Substitutions in a nanobody against a Shewanella class I SAM-dependent methyltransferase

Target sequence: MTLPHSALLSRFETVLSNDSESCVLDLACGTGRNGRWFLQRGHRVSFLDIHTASLEAEFATNPNATIIRQDLESGEVNCLGSFDLVLVFNYLHRPLWPLIKQTVKPGGILVYQTFTWQQAKLGRPSNPAFLLEENELTTVFAGWHQLYYGEEVPEPITGNGAFKAGIICRKPME

Starting nanobody, numbered sequentially rather than by an antibody scheme: DVQLVESGGGLVQPGGSLRLSCAASESLSSIGLLAWYRQGPGEQRELVAVILRDGYIEYADSVKGRFTISRDNAKNMVYLLMSNLRPEDTAVYYCNRGPNSPWGQGTQVTVSS

This is the structural model for those sequences.
């Protein structure tokens, strides 16, 4: 059973998938649930993760998919390419902020959503290194054109969901 | 509603140093992120440095190696030590919790011979 794509993608489809010529990076993509959504819409997608076995099993024969095995935390990564759209979900490694910014083309879009510090009380992740501080996304991407910023909390009655913050922003042309 | 007040700006010659201070009205230990921004004449405000509660620090490329951010939670102070100052560092400097939080008055730094 595959995980569903993020609701942010569907919600902002007209902004995110308006040109199938756009090249997409699904960074630290896991099984590629979000990049798959773009493949299904005709985009070229690069799937980047340290563990690529499931990506190979599903996407190796797709001519629009590129699979990149990379340890983003090795300290040896200085270039990831250049993309019209970069997706980062459920991943935080703060030393990568500069490289993530560099990887988005001028005028390109970043979609970033991951767990906030409040999530530690509910389980995984609980390590502060993997949890956003308040205002962190808006601070890190200050100066980019903000298309969306939102914070999610678990449903009080059911407990469904997680504490997350998400941003969709466009890199300045210069 | 934490109030942050910037100070320590002034006129310096190129190559000089200044230390900016940011005094908080409440305990800094409950604040996860603090940052310095600057706005030069006719420019948009830009991030200069950020420091997290756990001590993680990030700098803008333009100041890396020259500026040092630090926080002293016991004194409720955040500092920006600026070294080897250049004319392009001339700006009003602001301390804030994030770009959507209220801005203070800032402190003017002017680097000129």
């Amino acid at each position: 059973m595959t995980l569903p794509h993020s609701a942010l993608l569907s919600r902002f489809e007209t902004v995110l998938s308006n040109d199938s010529e756009s090249c997409v990076l699904d960074l630290a993509c896991g099984t590629g649930r979000n990049g798959r959504w773009f493949l299904q819409r005709g985009h070229r997608v690069s799937f980047l993760d340290i563990h690529t076995a499931s990506l190979e099993a599903e996407f190796a024969t797709n001519p629009n998919a590129t699979i990149i095995r990379q340890d983003l935390e090795s300290g040896e990564v200085n270039c990831l390419g250049s993309f019209d759209l970069v997706l980062v979900f459920n991943y935080l490694h703060r030393p990568l902020w500069p490289l993530i910014k560099q990887t988005v083309k001028p005028g390109g879009i970043l979609v970033y959503q991951t767990f906030t510090w409040q999530q530690a009380k509910l389980g995984r992740p609980s390590n502060p290194a993997f949890l956003l501080e308040e205002n962190e996304l808006t601070t890190v991407f200050a100066g980019w054109h903000q298309l969306y910023y939102g914070e999610e909390v678990p449903e009080p009655i059911t407990g469904n969901g997680a504490f997350k913050a998400g941003i969709i922003c466009r890199k300045p042309m210069e | 509603d934490v109030q942050l007040v910037e100070s320590g700006g002034g006129l310096v010659q190129p190559g000089g140093s200044l230390r900016l201070s940011c005094a908080a009205s409440e305990s800094l230990s409950s604040i996860g992120l603090l940052a310095w921004y600057r706005q030069g004449p006719g420019e948009q405000r830009e991030l200069v440095a950020v420091i997290l509660r756990d001590g993680y620090i990030e700098y803008a490329d333009s100041v890396k190696g020259r500026f040092t951010i630090s926080r002293d939670n016991a004194k409720n102070m955040v500092y920006l030590l600026m070294s080897n100052l250049r004319p392009e560092d001339t700006a009003v400097y602001y301390c804030n919790r994030g770009p959507n939080s209220p801005w203070g008055q800032g402190t003017q730094v002017t680097v000129s011979s």

All structures, and all verdicts on whether a substitution strengthens, weakens or maintains binding, are computed rather than measured.

The first mutant, Leu52Phe in CDR2, is predicted to improve binding. Leu52 lies against target Arg94 and Glu133, whereas the phenylalanine meets Arg94 and Glu136, and its broad ring may cover these long side chains better. Nanobody Asp54 also gains a salt bridge to Arg94, and Val50 replaces Leu47 against target Thr139. This mutant becomes the template, the best design so far and the basis for further substitutions.

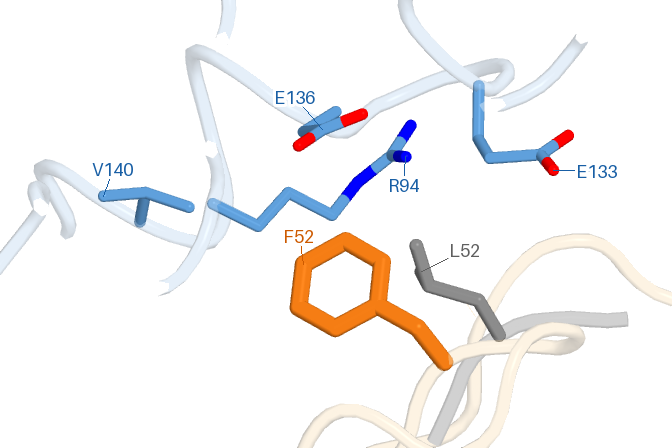
Leu52Phe near target Arg94, Glu133, Glu136 and Val140, with the old side chain gray, the new one orange and target residues blue. Throughout, dashed lines are the polar contacts of just the one model drawn; some don't hold up in repeat predictions, and the text doesn't count them.

Arg97Leu with Pro99Thr, both in CDR3, is predicted to impair binding. Leucine keeps the backbone hydrogen bond to target Asn135 but cannot replace the arginine's salt bridge to Glu134. Thr99 trades proline's packing on target Thr138 for hydrogen bonds to Thr138 and Thr139, and Val50 loses contact with Thr139. The new bonds apparently do not offset these losses.

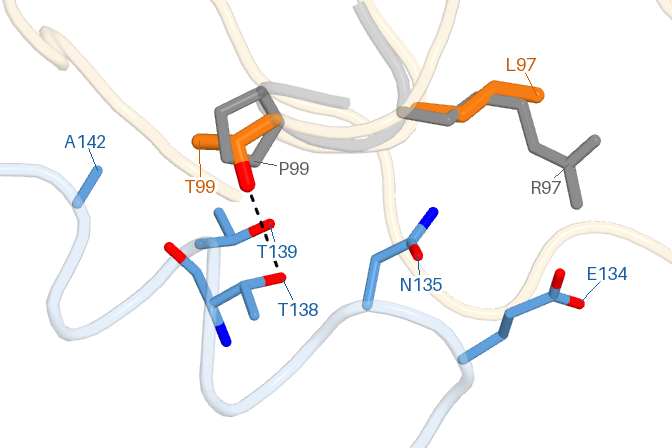
Arg97Leu and Pro99Thr with target Glu134, Asn135, Thr138 and Thr139.

Gly32Lys in CDR1 is predicted to impair binding severely. The glycine only grazes target Glu133, and although lysine might seem to complement that acid, the mutant cannot be placed reliably on the target. There may be no room for a side chain, or the loop may need glycine's flexibility.

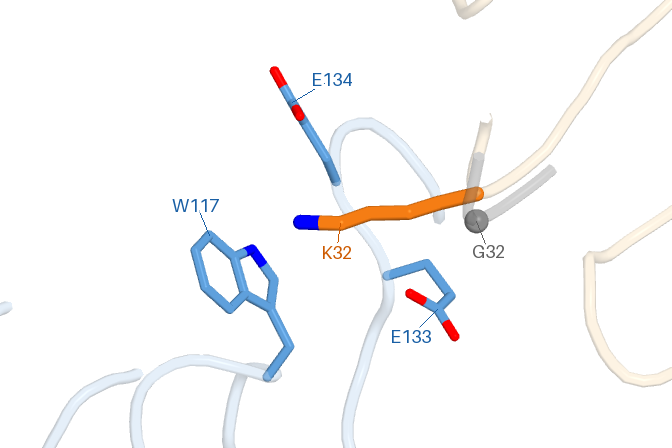
Gly32Lys with target Trp117, Glu133 and Glu134.

Combining Gly32Lys with Tyr56Asp in CDR2 is also predicted to impair binding greatly. In the template, Tyr56 rests on target Arg94 and Pro95 and hydrogen-bonds to the Arg94 backbone. The mutant has no dependable binding mode, but Gly32Lys alone has that effect, so the aspartate's contribution is unknown.

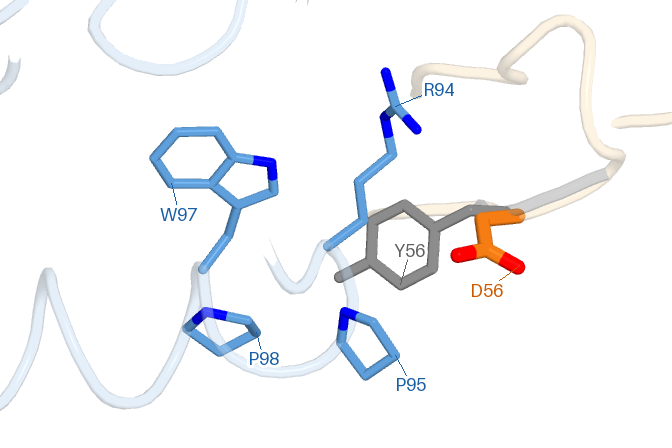
Tyr56Asp overlaid on the template's pose, near target Arg94, Pro95, Trp97 and Pro98.

Leu33Ser in CDR1, together with Arg97Leu, is predicted to impair binding sharply. No credible complex emerges. Serine is probably too small and polar to reproduce the packing of Leu33 against target Glu136 and Thr139. The earlier Arg97Leu mutant still docks, which casts suspicion on position 33, although losing the Glu134 salt bridge may add to the damage.

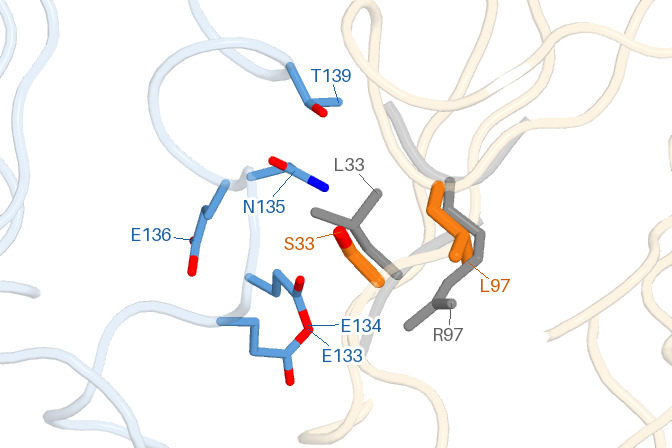
Leu33Ser and Arg97Leu with target Glu133, Glu134, Asn135, Glu136 and Thr139.

For Tyr56Arg with Gly98Ala in CDR3, the prediction is impaired binding. Arg56 forms a salt bridge with target Glu136, but gives up the tyrosine's hydrogen bond and Pro95 contact and brings positive charge close to Arg94. Nanobody Phe52 and Asp54 both lose their hold on that arginine, while Ala98 settles against target Asn135. Charge repulsion is a plausible cause, though the two substitutions cannot be separated.

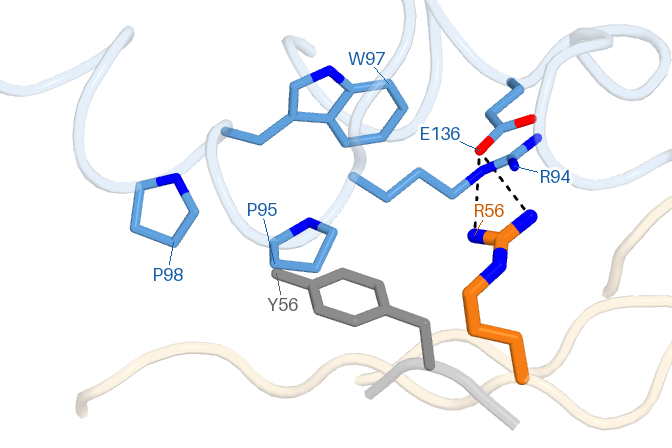
Tyr56Arg with target Arg94, Pro95, Trp97, Pro98 and Glu136.

The reversion Phe52Leu, paired with Gly98Ser, is predicted to impair binding. Leu52 returns to target Arg94 and Glu133, Leu47 regains Thr139, and the salt bridge from Asp54 to Arg94 disappears. Ser98 packs against target Asn135. Since this largely undoes the first mutant's changes, loss of the aromatic ring is the likelier explanation.

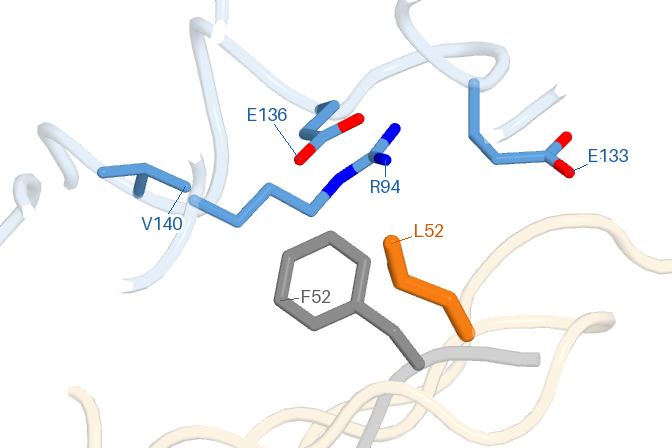
Phe52Leu with target Arg94, Glu133, Glu136 and Val140.

A large impairment of binding is predicted for Arg53Leu in CDR2 with Arg97Lys. In the template, these arginines pair with target Glu133 and Glu134, respectively, and the mutant yields no reliable pose. Leucine removes one charge, while lysine keeps the other with shorter reach and different hydrogen-bonding geometry. Either could loosen the grip on this acidic loop.

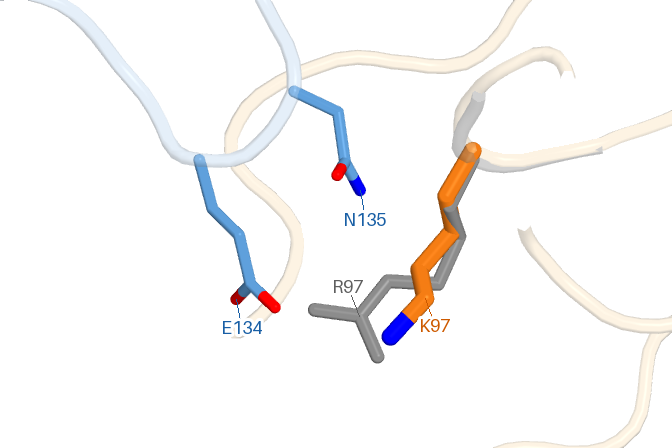
Arg97Lys overlaid on the template's pose, near target Glu134 and Asn135.

Gly32Leu with Asp54Ala is predicted to impair binding markedly. Its position on the target is left uncertain. Alanine cannot maintain the salt bridge to target Arg94, and leucine adds bulk where glycine just brushes Glu133. The resemblance to Gly32Lys suggests that position 32 dislikes large side chains whatever their charge, though Asp54Ala may contribute.

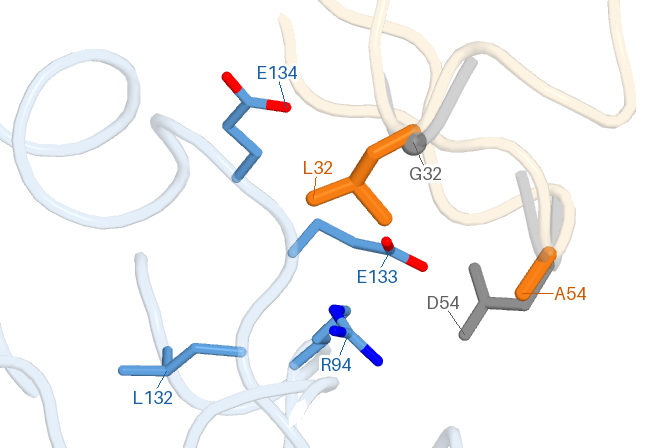
Gly32Leu and Asp54Ala overlaid on the template's pose, near target Arg94, Leu132, Glu133 and Glu134.

Arg53Met with Asn100Lys in CDR3 is predicted to impair binding substantially. Again, no convincing complex is obtained. Methionine has much of arginine's length but no charge to offer target Glu133, while Asn100 has only a marginal contact with Thr138 to lose. Arg53 therefore looks the more important, although neither of its replacements is tested alone.

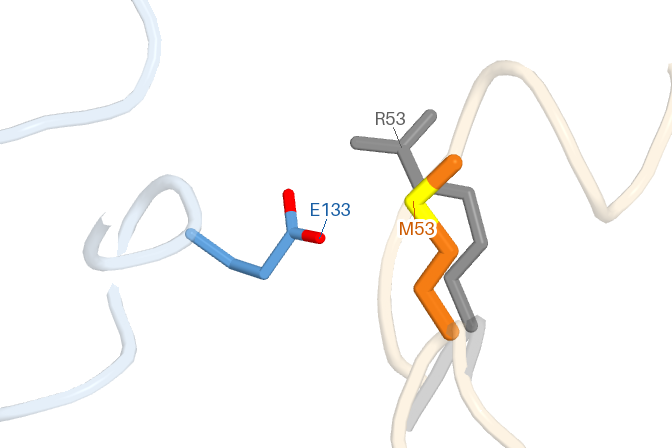
Arg53Met overlaid on the template's pose, near target Glu133.

Asp54Leu with Glu58Leu, both in CDR2, is predicted to improve binding greatly. The two acids give up salt bridges to target Arg94 and Lys101, respectively. Instead, Leu54 lies against target Pro128 and Ala129, Leu58 against Trp97 and Pro98, and framework Leu47 returns to Thr139. Exposed salt bridges often contribute little because water competes for the charges, so covering nonpolar surface may be worth more here. Both substitutions enter the template.

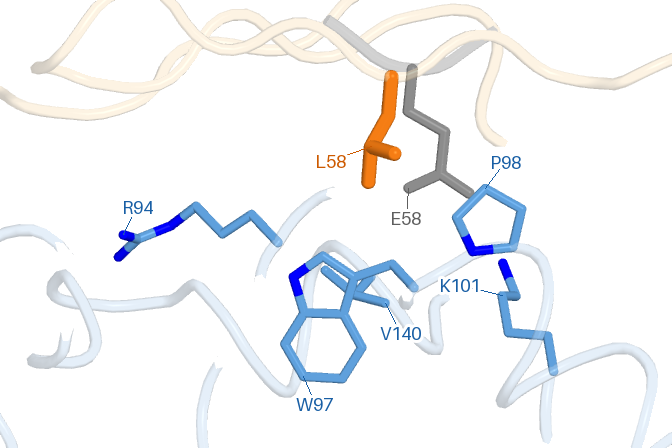
Glu58Leu with target Arg94, Trp97, Pro98, Lys101 and Val140.

Val50Gly in CDR2 with Ser101His in CDR3 is predicted to impair binding considerably. Glycine loses the valine's packing on target Thr139, while histidine replaces a faint contact with Asn135 by a hydrogen bond to Glu134. Elsewhere, nanobody Leu33 leaves Glu136, Phe52 leaves Arg94 and Leu58 moves from Pro98 to Val140, as Leu47 reaches Ala142 and Tyr56 reaches Trp97. A cavity at position 50, bulk at 101, or both may push the nanobody into a poorer fit.

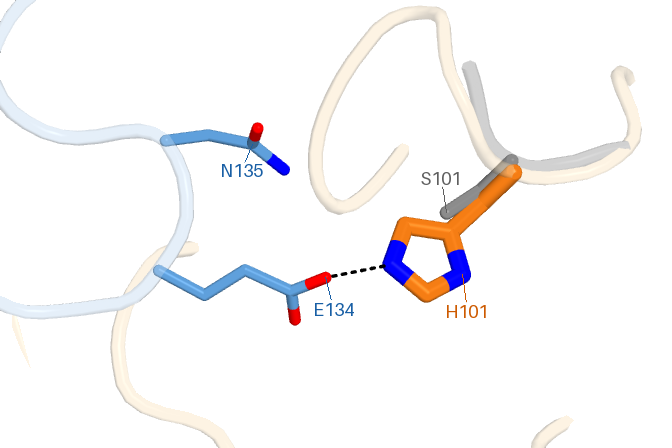
Ser101His near target Glu134 and Asn135, with the template overlaid on the mutant's pose.

Leu54Gln is predicted to leave binding essentially unchanged. Glutamine exchanges the leucine's contacts with target Pro128 and Ala129 for packing and a hydrogen bond with Glu133. Position 54 thus seems not to require a hydrophobic residue, and the earlier gain may owe more to Leu58 or to removing negative charge. The template retains Leu54.

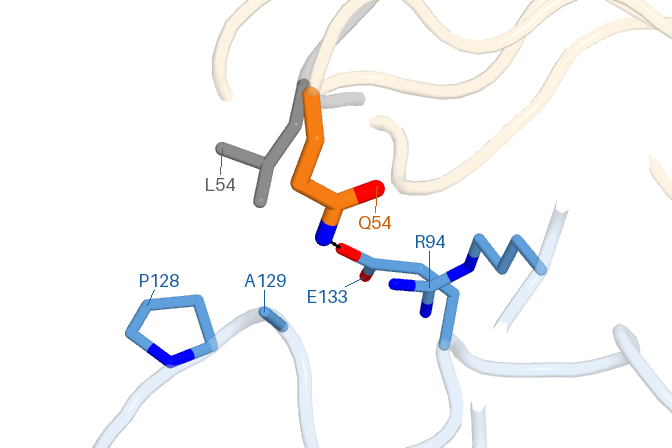
Leu54Gln with target Arg94, Pro128, Ala129 and Glu133.

Gly98Ser with Ser101Gly, both in CDR3, is predicted to improve binding. Ser98 touches target Asn135 only lightly, as the glycine did, and Gly101 has no persistent contact. Nanobody Leu58 additionally reaches target Val140. These small differences do not clearly explain the gain, which may arise from loop conformation. Both substitutions are carried forward.

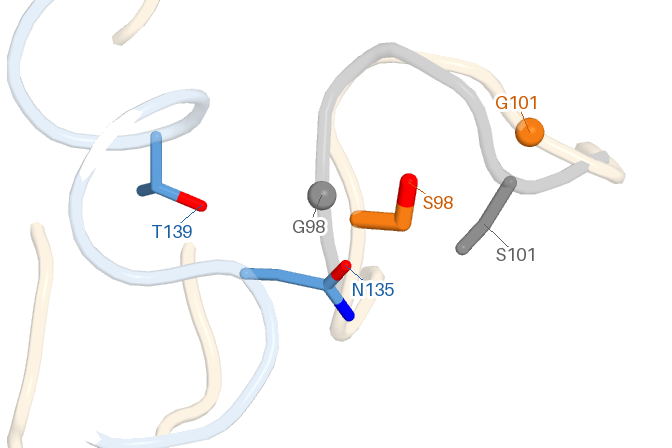
Gly98Ser and Ser101Gly with target Asn135 and Thr139.

Leu33Glu is predicted to impair binding severely. In the template, Leu33 packs against target Glu133, Glu136 and Thr139 and makes a backbone hydrogen bond to Glu133. The mutant has no trustworthy pose, probably because it replaces snug nonpolar packing with a negative charge among the target's glutamates.

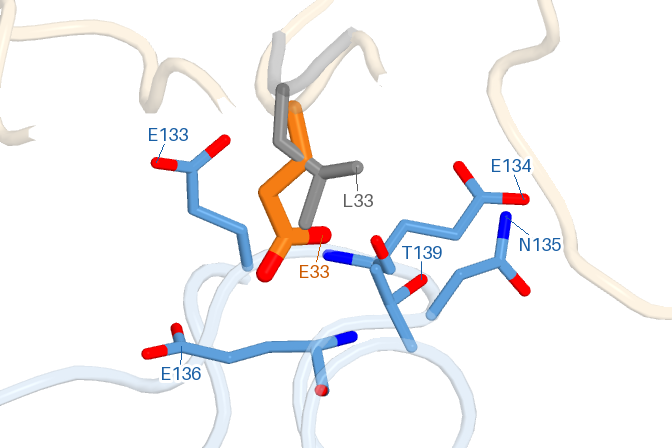
Leu33Glu overlaid on the template's pose, near target Glu133, Glu134, Asn135, Glu136 and Thr139.

The best design overall carries Leu52Phe, Asp54Leu, Glu58Leu, Gly98Ser and Ser101Gly. It has a confidently modelled interface and is predicted to bind far better than the starting nanobody.

Final sequence: DVQLVESGGGLVQPGGSLRLSCAASESLSSIGLLAWYRQGPGEQRELVAVIFRLGYILYADSVKGRFTISRDNAKNMVYLLMSNLRPEDTAVYYCNRSPNGPWGQGTQVTVSS

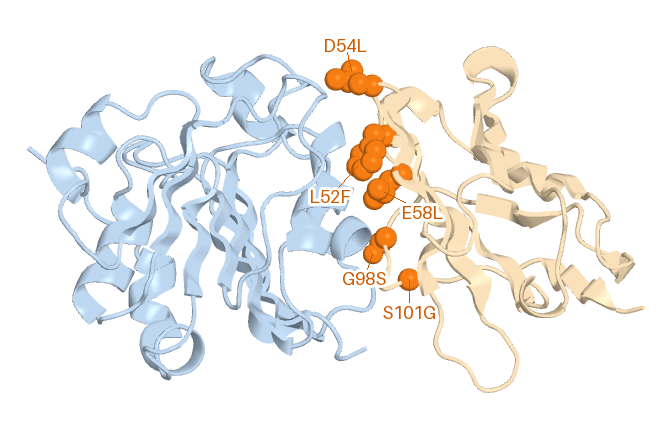
The final complex, with the target pale blue, the nanobody pale orange and side chains that differ from the start as orange spheres.

For this target, the predictions favor nonpolar packing on its helices and positive charge beside its acidic loop. Nanobody Leu33, Leu47, Val50 and Pro99 gather around target Thr139, and Leu58 covers Pro98 and Val140. Aromatic residues suit positions 52 and 56, which both lie against target Arg94. Arginine is favored at 97, pairing with target Glu134, and at 53, although the latter holds Glu133 through a backbone hydrogen bond in the final model. Position 54 accepts leucine or glutamine, and serine at 98 with glycine at 101 is favored as a pair.

The clearest things to avoid are lysine in place of Gly32 and glutamate in place of Leu33. Evidence from paired substitutions also argues against other bulk at 32, shrinking Leu33 or Val50, replacing either arginine, and placing positive charge at 56 beside target Arg94. A new salt bridge or hydrogen bond is not in itself a reason to expect stronger binding, particularly when it costs existing packing.